# A nanobody against a molybdopterin synthase sulfur carrier subunit

This site asks a binder to cover nonpolar proline, valine and leucine side chains while accommodating nearby arginines and backbone groups that need hydrogen-bond partners once water is displaced. It lies on the molybdopterin synthase sulfur carrier subunit of an unclassified Chloroflexota bacterium.

Target sequence: MARVRLPTVLRPLAGGATTIPIQASRLDALPAELRARQPKLAERVLAGDSFSEFVSVFVDGEDVRHLGSEVTLGDATEVTLLPAISGG

Starting nanobody (VHH): EVQLVESGGGVVQPGGSLRLSCAASGFTFSDRPMYWYRQAAGIERELIAAIHSILGAQYVDSVKGRFTISRDNSENTMYLQMNSLRAEDTGLYYCATEKNLDYITDDFYWGQGTLVTVSS

Backbone model:
């Protein structure tokens, strides 16, 4: 299963964990899995059915906006959530 | 030449309160996430609170409801208000911020720490 890597600012929302395991095989299933497994984190990083505009999502270091329309998550995949540095 | 300087530590009885300060210089304070960590004897440093310009304040469960993190951007200072202190809160308290905001590198600037002792 894939892992979500949390920056330090988000770790309190996941009990201090640096990474959390996620049972999703596609990126578009990740929001629902986060709501089920990590509701405090989900409240802060999601907007409706998708990630907040203030949070960038990276799959194995690549911004998902550069990866096309469908992204598969494998057992070695690491997803990183990156909140905006400044307000906007 | 980043500097973080903690102050406000001391000896206090259980149930008491202390307010810690972290004076920052050498970087743009207002847009950086800032953190409080603590270290009890024989234990690794643990993150206890975070403050972010967009996400606000976050706490680990052991301090939530008792500790409040805040910042004053005009004074380049972060604070930790600690209420209802317990013996297990004893330790060296550090402020910290990331060296790089790429979130891949876990490399931090650290202060020297301020000692909090909760004892009767």

Numbering is sequential along each chain, with no antibody scheme applied. All structures are predicted, and the binding outcomes are computed from them rather than measured. Each variant is built on and compared with the current lead, initially the starting nanobody.

## Contacts from the three CDR loops

The first variant combines Y35H, Y59M and Y103L. Binder Y35 lies against target T8 and V9 and hydrogen-bonds to the V9 backbone, while Y59 grazes target P12. Y103 meets target P7 and L82 and makes a backbone hydrogen bond to target R5. In terms of predicted binding, the combination is a step backward from the current lead. The variant cannot be placed reliably on the target, and no single change can be blamed.

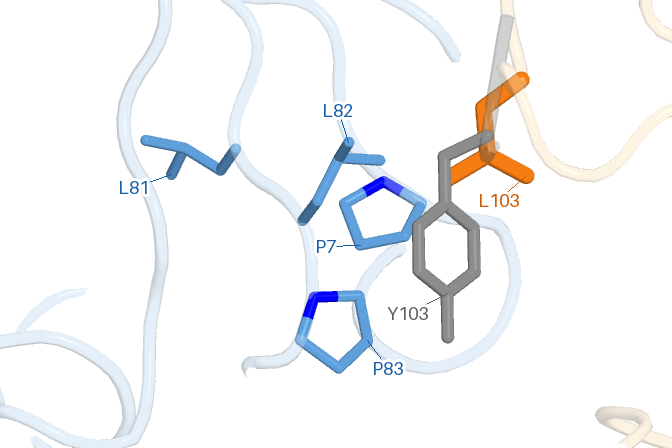
Y103L near target P7, L81, L82 and P83, with the old side chain gray, the new one orange and target residues blue. These views use one predicted model apiece and draw its polar contacts as dashes; a bond that most other predictions lack is treated as absent in the text.

I104V shortens a CDR3 residue whose backbone hydrogen-bonds to target R5. The change appears to have essentially no effect on predicted binding and is not kept. Valine only brushes R5, and binder D106 loses its salt bridge to that arginine, suggesting that these contacts matter little in this pose.

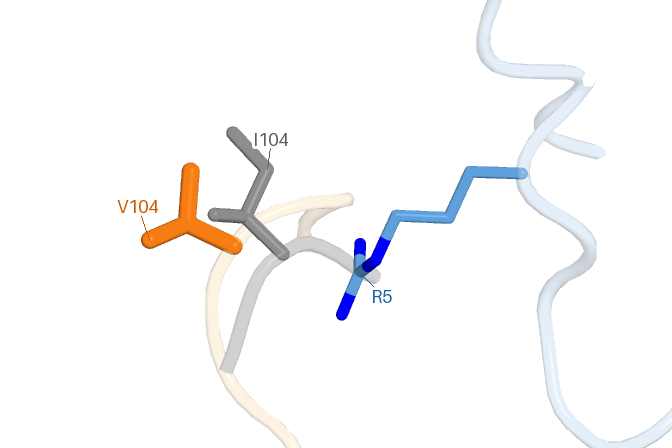
I104V beside target R5.

L55V, D106G and F108Y come together. Binder L55 touches target P83 and makes a backbone hydrogen bond to target R44, D106 forms salt bridges with target R5 and R11, and F108 rests on target T8. The model says the trio weakens the interface. No dependable pose emerges. Losing the aspartate's charge is a plausible cause, but this variant does not isolate it.

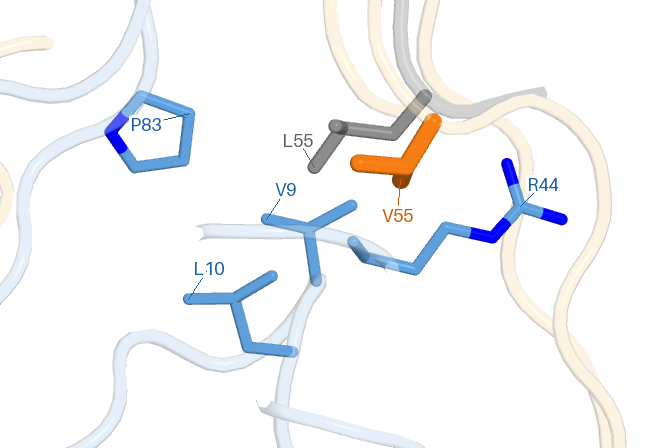
L55V, overlaid on the earlier design's pose, with target V9, L10, R44 and P83.

## CDR2 and the target's C-terminal tail

Q58L replaces a CDR2 glutamine that lies against target P12 and L13. For predicted binding this is an improvement, and the variant becomes the current lead. Leucine touches the same residues. Their side chains offer an amide no hydrogen-bond partner, so a hydrocarbon probably suits them better.

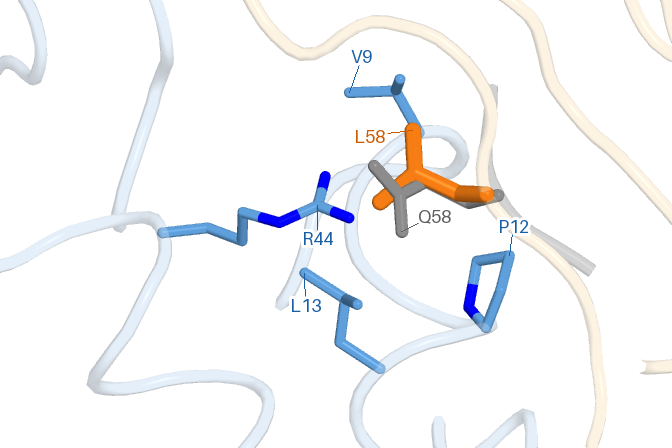
Q58L among target V9, P12, L13 and R44.

A57T enlarges the neighboring alanine, which is only just in contact with target R44. It appears to impair modelled binding and is set aside. T57 gains a backbone hydrogen bond to R44, so the contacts do not explain the loss.

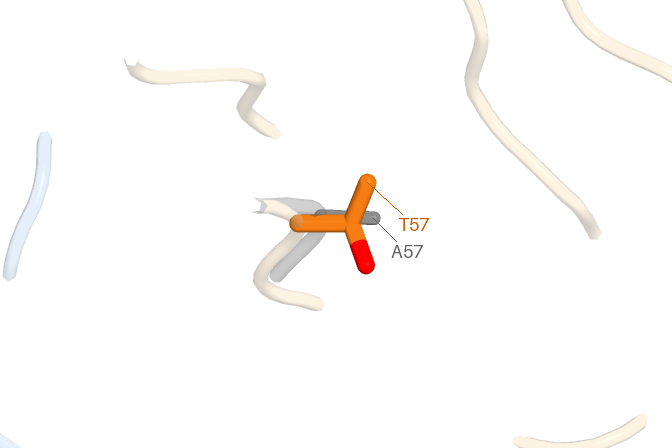
A57T, with no target residue near enough to be drawn.

D31E lengthens a CDR1 aspartate that sits against G87 in the target's tail. The model says the interface is about as strong as before, and the current lead stands. Glutamate skims target I85 and S86, apparently exchanging one peripheral contact for others of similar value.

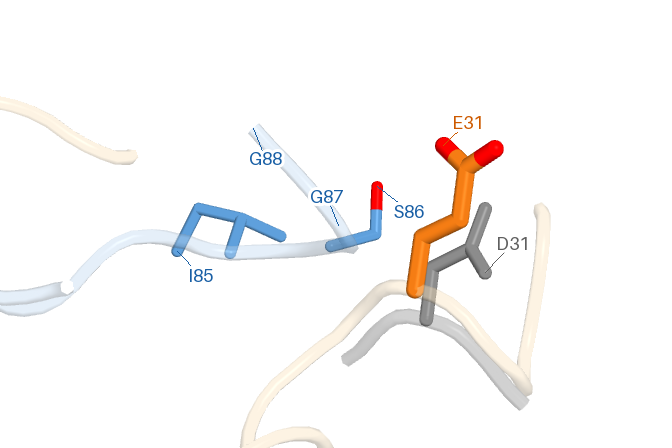
D31E beside target I85, S86, G87 and G88.

The next variant joins I54G and A57T in CDR2 with L101I in CDR3. Binder I54 touches target A84, A57 grazes target R44, and L101 lies against target I85. In terms of predicted binding, the set improves on the current lead, and all three changes carry forward. G54 lightly meets target F54, T57 makes its backbone hydrogen bond to R44, and I101 stays on I85.

Elsewhere, binder D31 gains contact with target I85 and hydrogen bonds to target S86, including its backbone. Binder H52 and V60 lose touch with target V9 and P12, respectively, and the salt bridge from binder D61 to target K40 disappears. Removing bulk at position 54 may let the tail settle against CDR1, though no change can be credited individually.

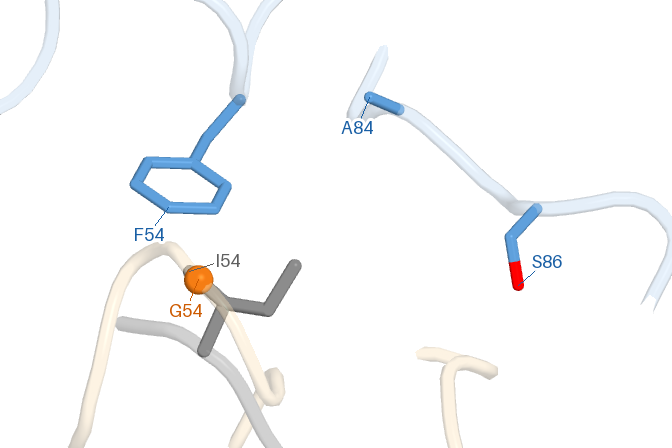
I54G near target F54, A84 and S86.

## CDR2 and CDR3 along the target's strands and tail

L55V, T57W and Y103V are tried together. In the current lead, L55 contacts target L10 and P83, the backbones of L55 and T57 both hydrogen-bond to target R44, and Y103 grazes target L82. The combination appears to impair predicted binding severely. With no trustworthy pose, the effect of the bulky tryptophan cannot be separated from those of the two smaller side chains.

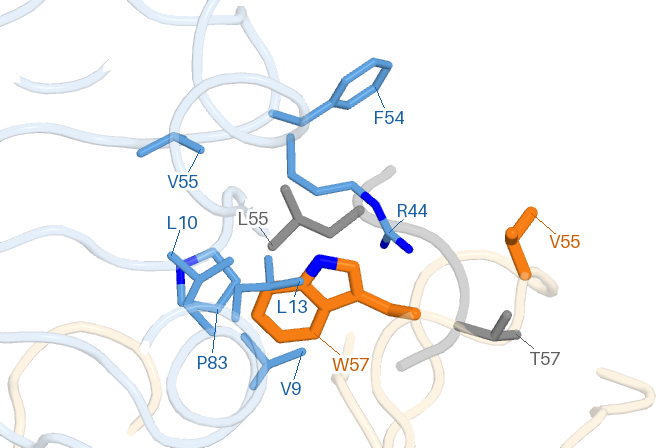
T57W and L55V, overlaid on the earlier design's pose, with target V9, L10, L13, R44, F54, V55 and P83.

I104V is now made in the current lead, where I104 lies against target R5, L6, P7, T80 and L82 and retains its backbone hydrogen bond to R5. The model says the change greatly weakens the interface. Valine touches only R5, without the hydrogen bond, and binder D31 loses its hold on target S86. The same change is neutral in the starting design, so the extra carbon probably matters only once the side chain is seated in this patch.

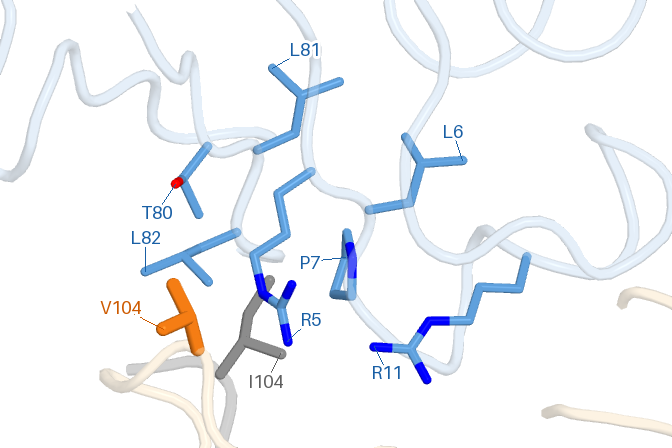
I104V among target R5, L6, P7, R11, T80, L81 and L82.

G54R puts a long, charged side chain where the binder's glycine just reaches target F54. For predicted binding, it is a step backward from the current lead. Arginine rests on F54 and binder H52 regains target V9, but binder D31 loses its packing and hydrogen bonds with target S86. This fits the idea that bulk here interferes with the tail's approach to CDR1.

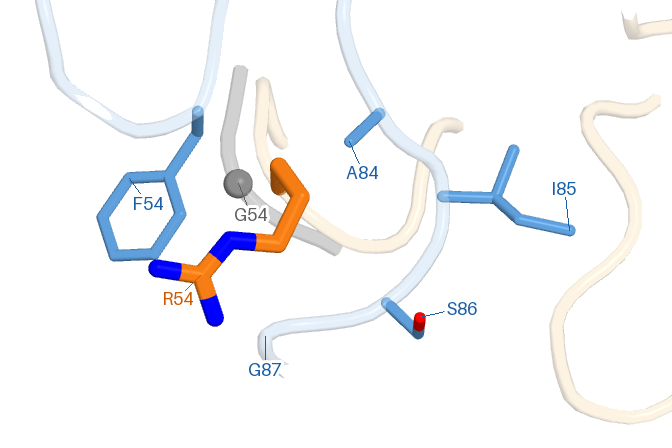
G54R near target F54, A84, I85, S86 and G87.

## CDR2 on the target's helical patch

L58I moves the branch point of a side chain that now contacts target V9 and L13. The change appears to improve computed binding, and this variant becomes the current lead. Isoleucine keeps both contacts and adds target P12 and R44, while binder V60 returns to P12. Since the two residues are equal in size and both nonpolar, shape is the likely reason.

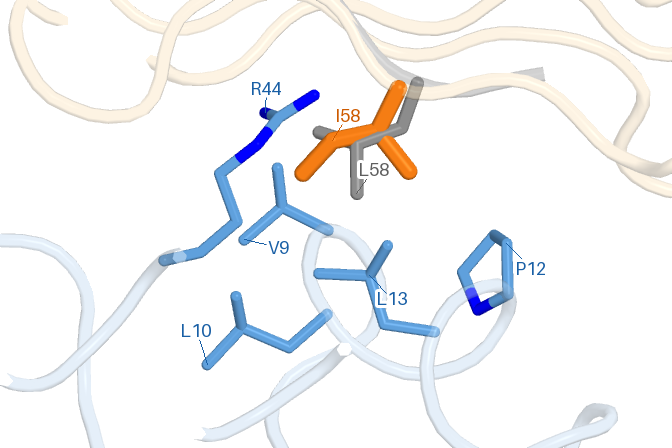
L58I among target V9, L10, P12, L13 and R44.

L55Y replaces a leucine that nestles against target V9, L10 and P83 and makes a backbone hydrogen bond to target R44. The model says it weakens the interface sharply. Tyrosine keeps those interactions, reaches target V55 and hydrogen-bonds to the backbone of target L82. However, binder H52 loses its hydrogen bond to the target A84 backbone, and binder I58 leaves R44. The ring may gain its own contacts at the cost of displacing its neighbors.

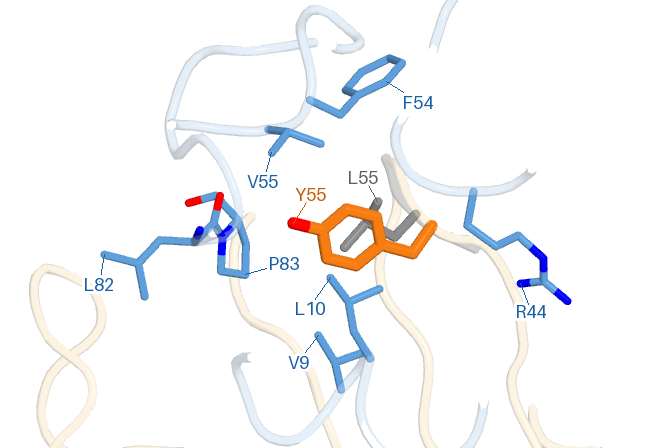
L55Y among target V9, L10, R44, F54, V55, L82 and P83.

## CDR3 and the target's arginines

I104Y puts an aromatic ring in place of the isoleucine, which contacts target R5, P7, T80 and L82 and hydrogen-bonds through its backbone to R5. In terms of predicted binding, this is a large step backward. Tyrosine makes only glancing contact with R5, and binder I58 loses target R44. The ring is probably too large for the space that isoleucine fills.

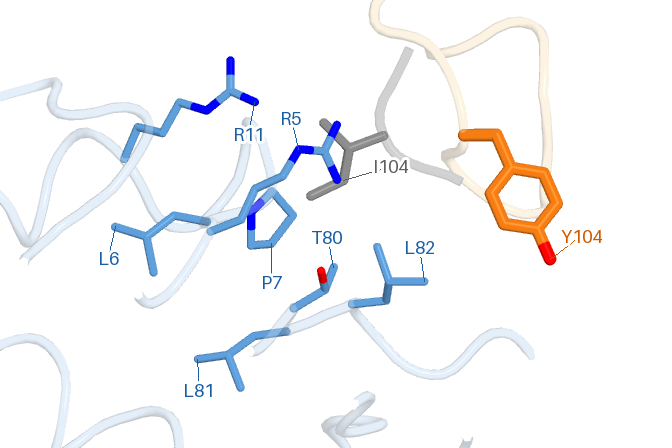
I104Y with target R5, L6, P7, R11, T80, L81 and L82.

D106Y replaces the aspartate that forms a salt bridge with target R11. It appears to impair modelled binding severely, and the variant has no reliable placement. Tyrosine cannot balance the arginine's charge, which likely contributes, although its bulk may matter too.

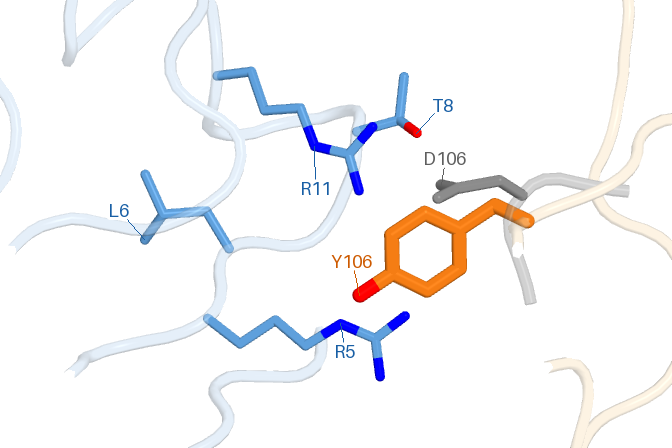
D106Y, overlaid on the earlier design's pose, with target R5, L6, T8 and R11.

I104P substitutes proline for the isoleucine that spans target R5, P7, T80 and L82. The model says it weakens the interface. Proline still touches these residues, but the backbone hydrogen bond to R5 is gone, and binder L55 loses target V9. Proline has no backbone NH to donate, which may explain the loss, while its preserved packing may explain why it fares less badly than tyrosine.

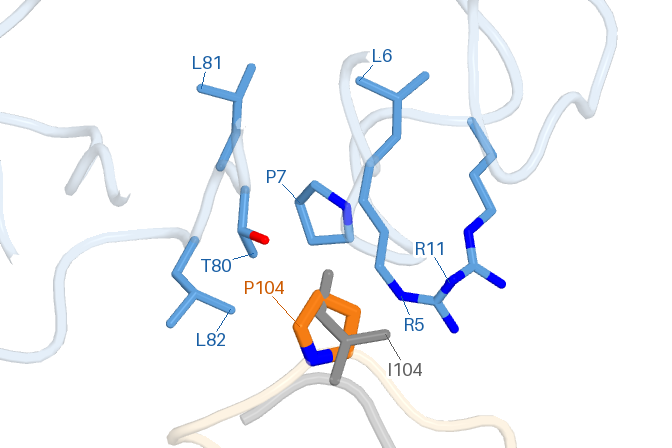
I104P with target R5, L6, P7, R11, T80, L81 and L82.

I104D places a negative charge where the same isoleucine meets target R5, P7, T80 and L82. For predicted binding, it falls far behind the current lead. Aspartate forms salt bridges with target R5 and R11 but gives up the packing and backbone hydrogen bond, and binder I58 loses target R44. Charge pairing apparently cannot repay the lost nonpolar contact and the cost of stripping water from a carboxylate.

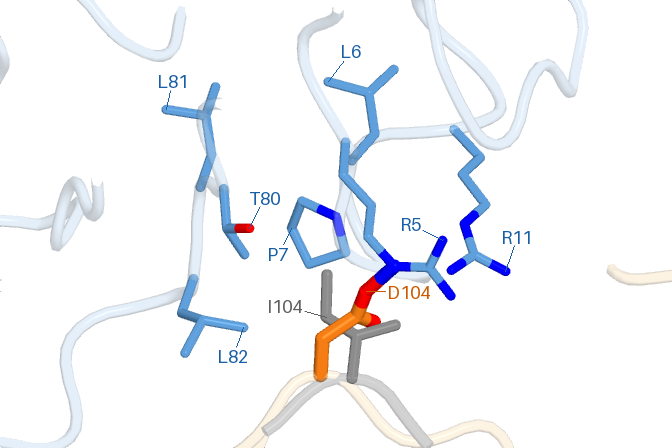
I104D with target R5, L6, P7, R11, T80, L81 and L82.

## The whole interface

The best design overall is the L58I variant, which differs from the start by I54G, A57T, Q58I and L101I. It is predicted to bind far better than the starting nanobody, and its interface is modelled with confidence.

Final sequence: EVQLVESGGGVVQPGGSLRLSCAASGFTFSDRPMYWYRQAAGIERELIAAIHSGLGTIYVDSVKGRFTISRDNSENTMYLQMNSLRAEDTGLYYCATEKNIDYITDDFYWGQGTLVTVSS

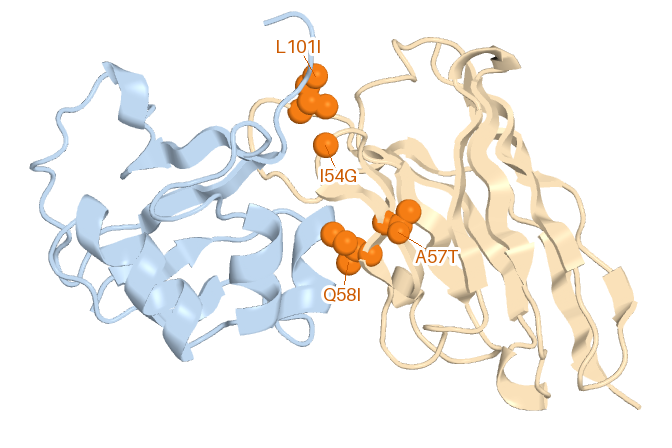
The final complex, with the target pale blue, the binder pale orange and side chains that differ from the start as orange spheres.

The predictions favor medium-sized aliphatic side chains on the target's nonpolar patches. At binder position 58, facing target V9, P12 and L13, isoleucine beats leucine, which beats glutamine. Leucine suits position 55, against target V9, L10 and P83. Position 104 favors isoleucine, which combines packing on target P7, T80 and L82 with a backbone hydrogen bond to target R5.

Around these patches, the predictions favor aspartate at 106 for target R11, and glycine over arginine at 54, probably so that binder D31 can reach target S86. Binder Y35 and H52 hydrogen-bond to the target backbone at V9 and A84, respectively, though neither is tested alone. T57 and I101 have no demonstrated benefit of their own, and A57T alone is unfavorable.

The changes to avoid, by these predictions, are tyrosine at 55 or 106 and a smaller, aromatic, acidic or proline residue at a well-seated position 104. A new hydrogen bond or salt bridge is not favored here when it costs existing packing and backbone contacts.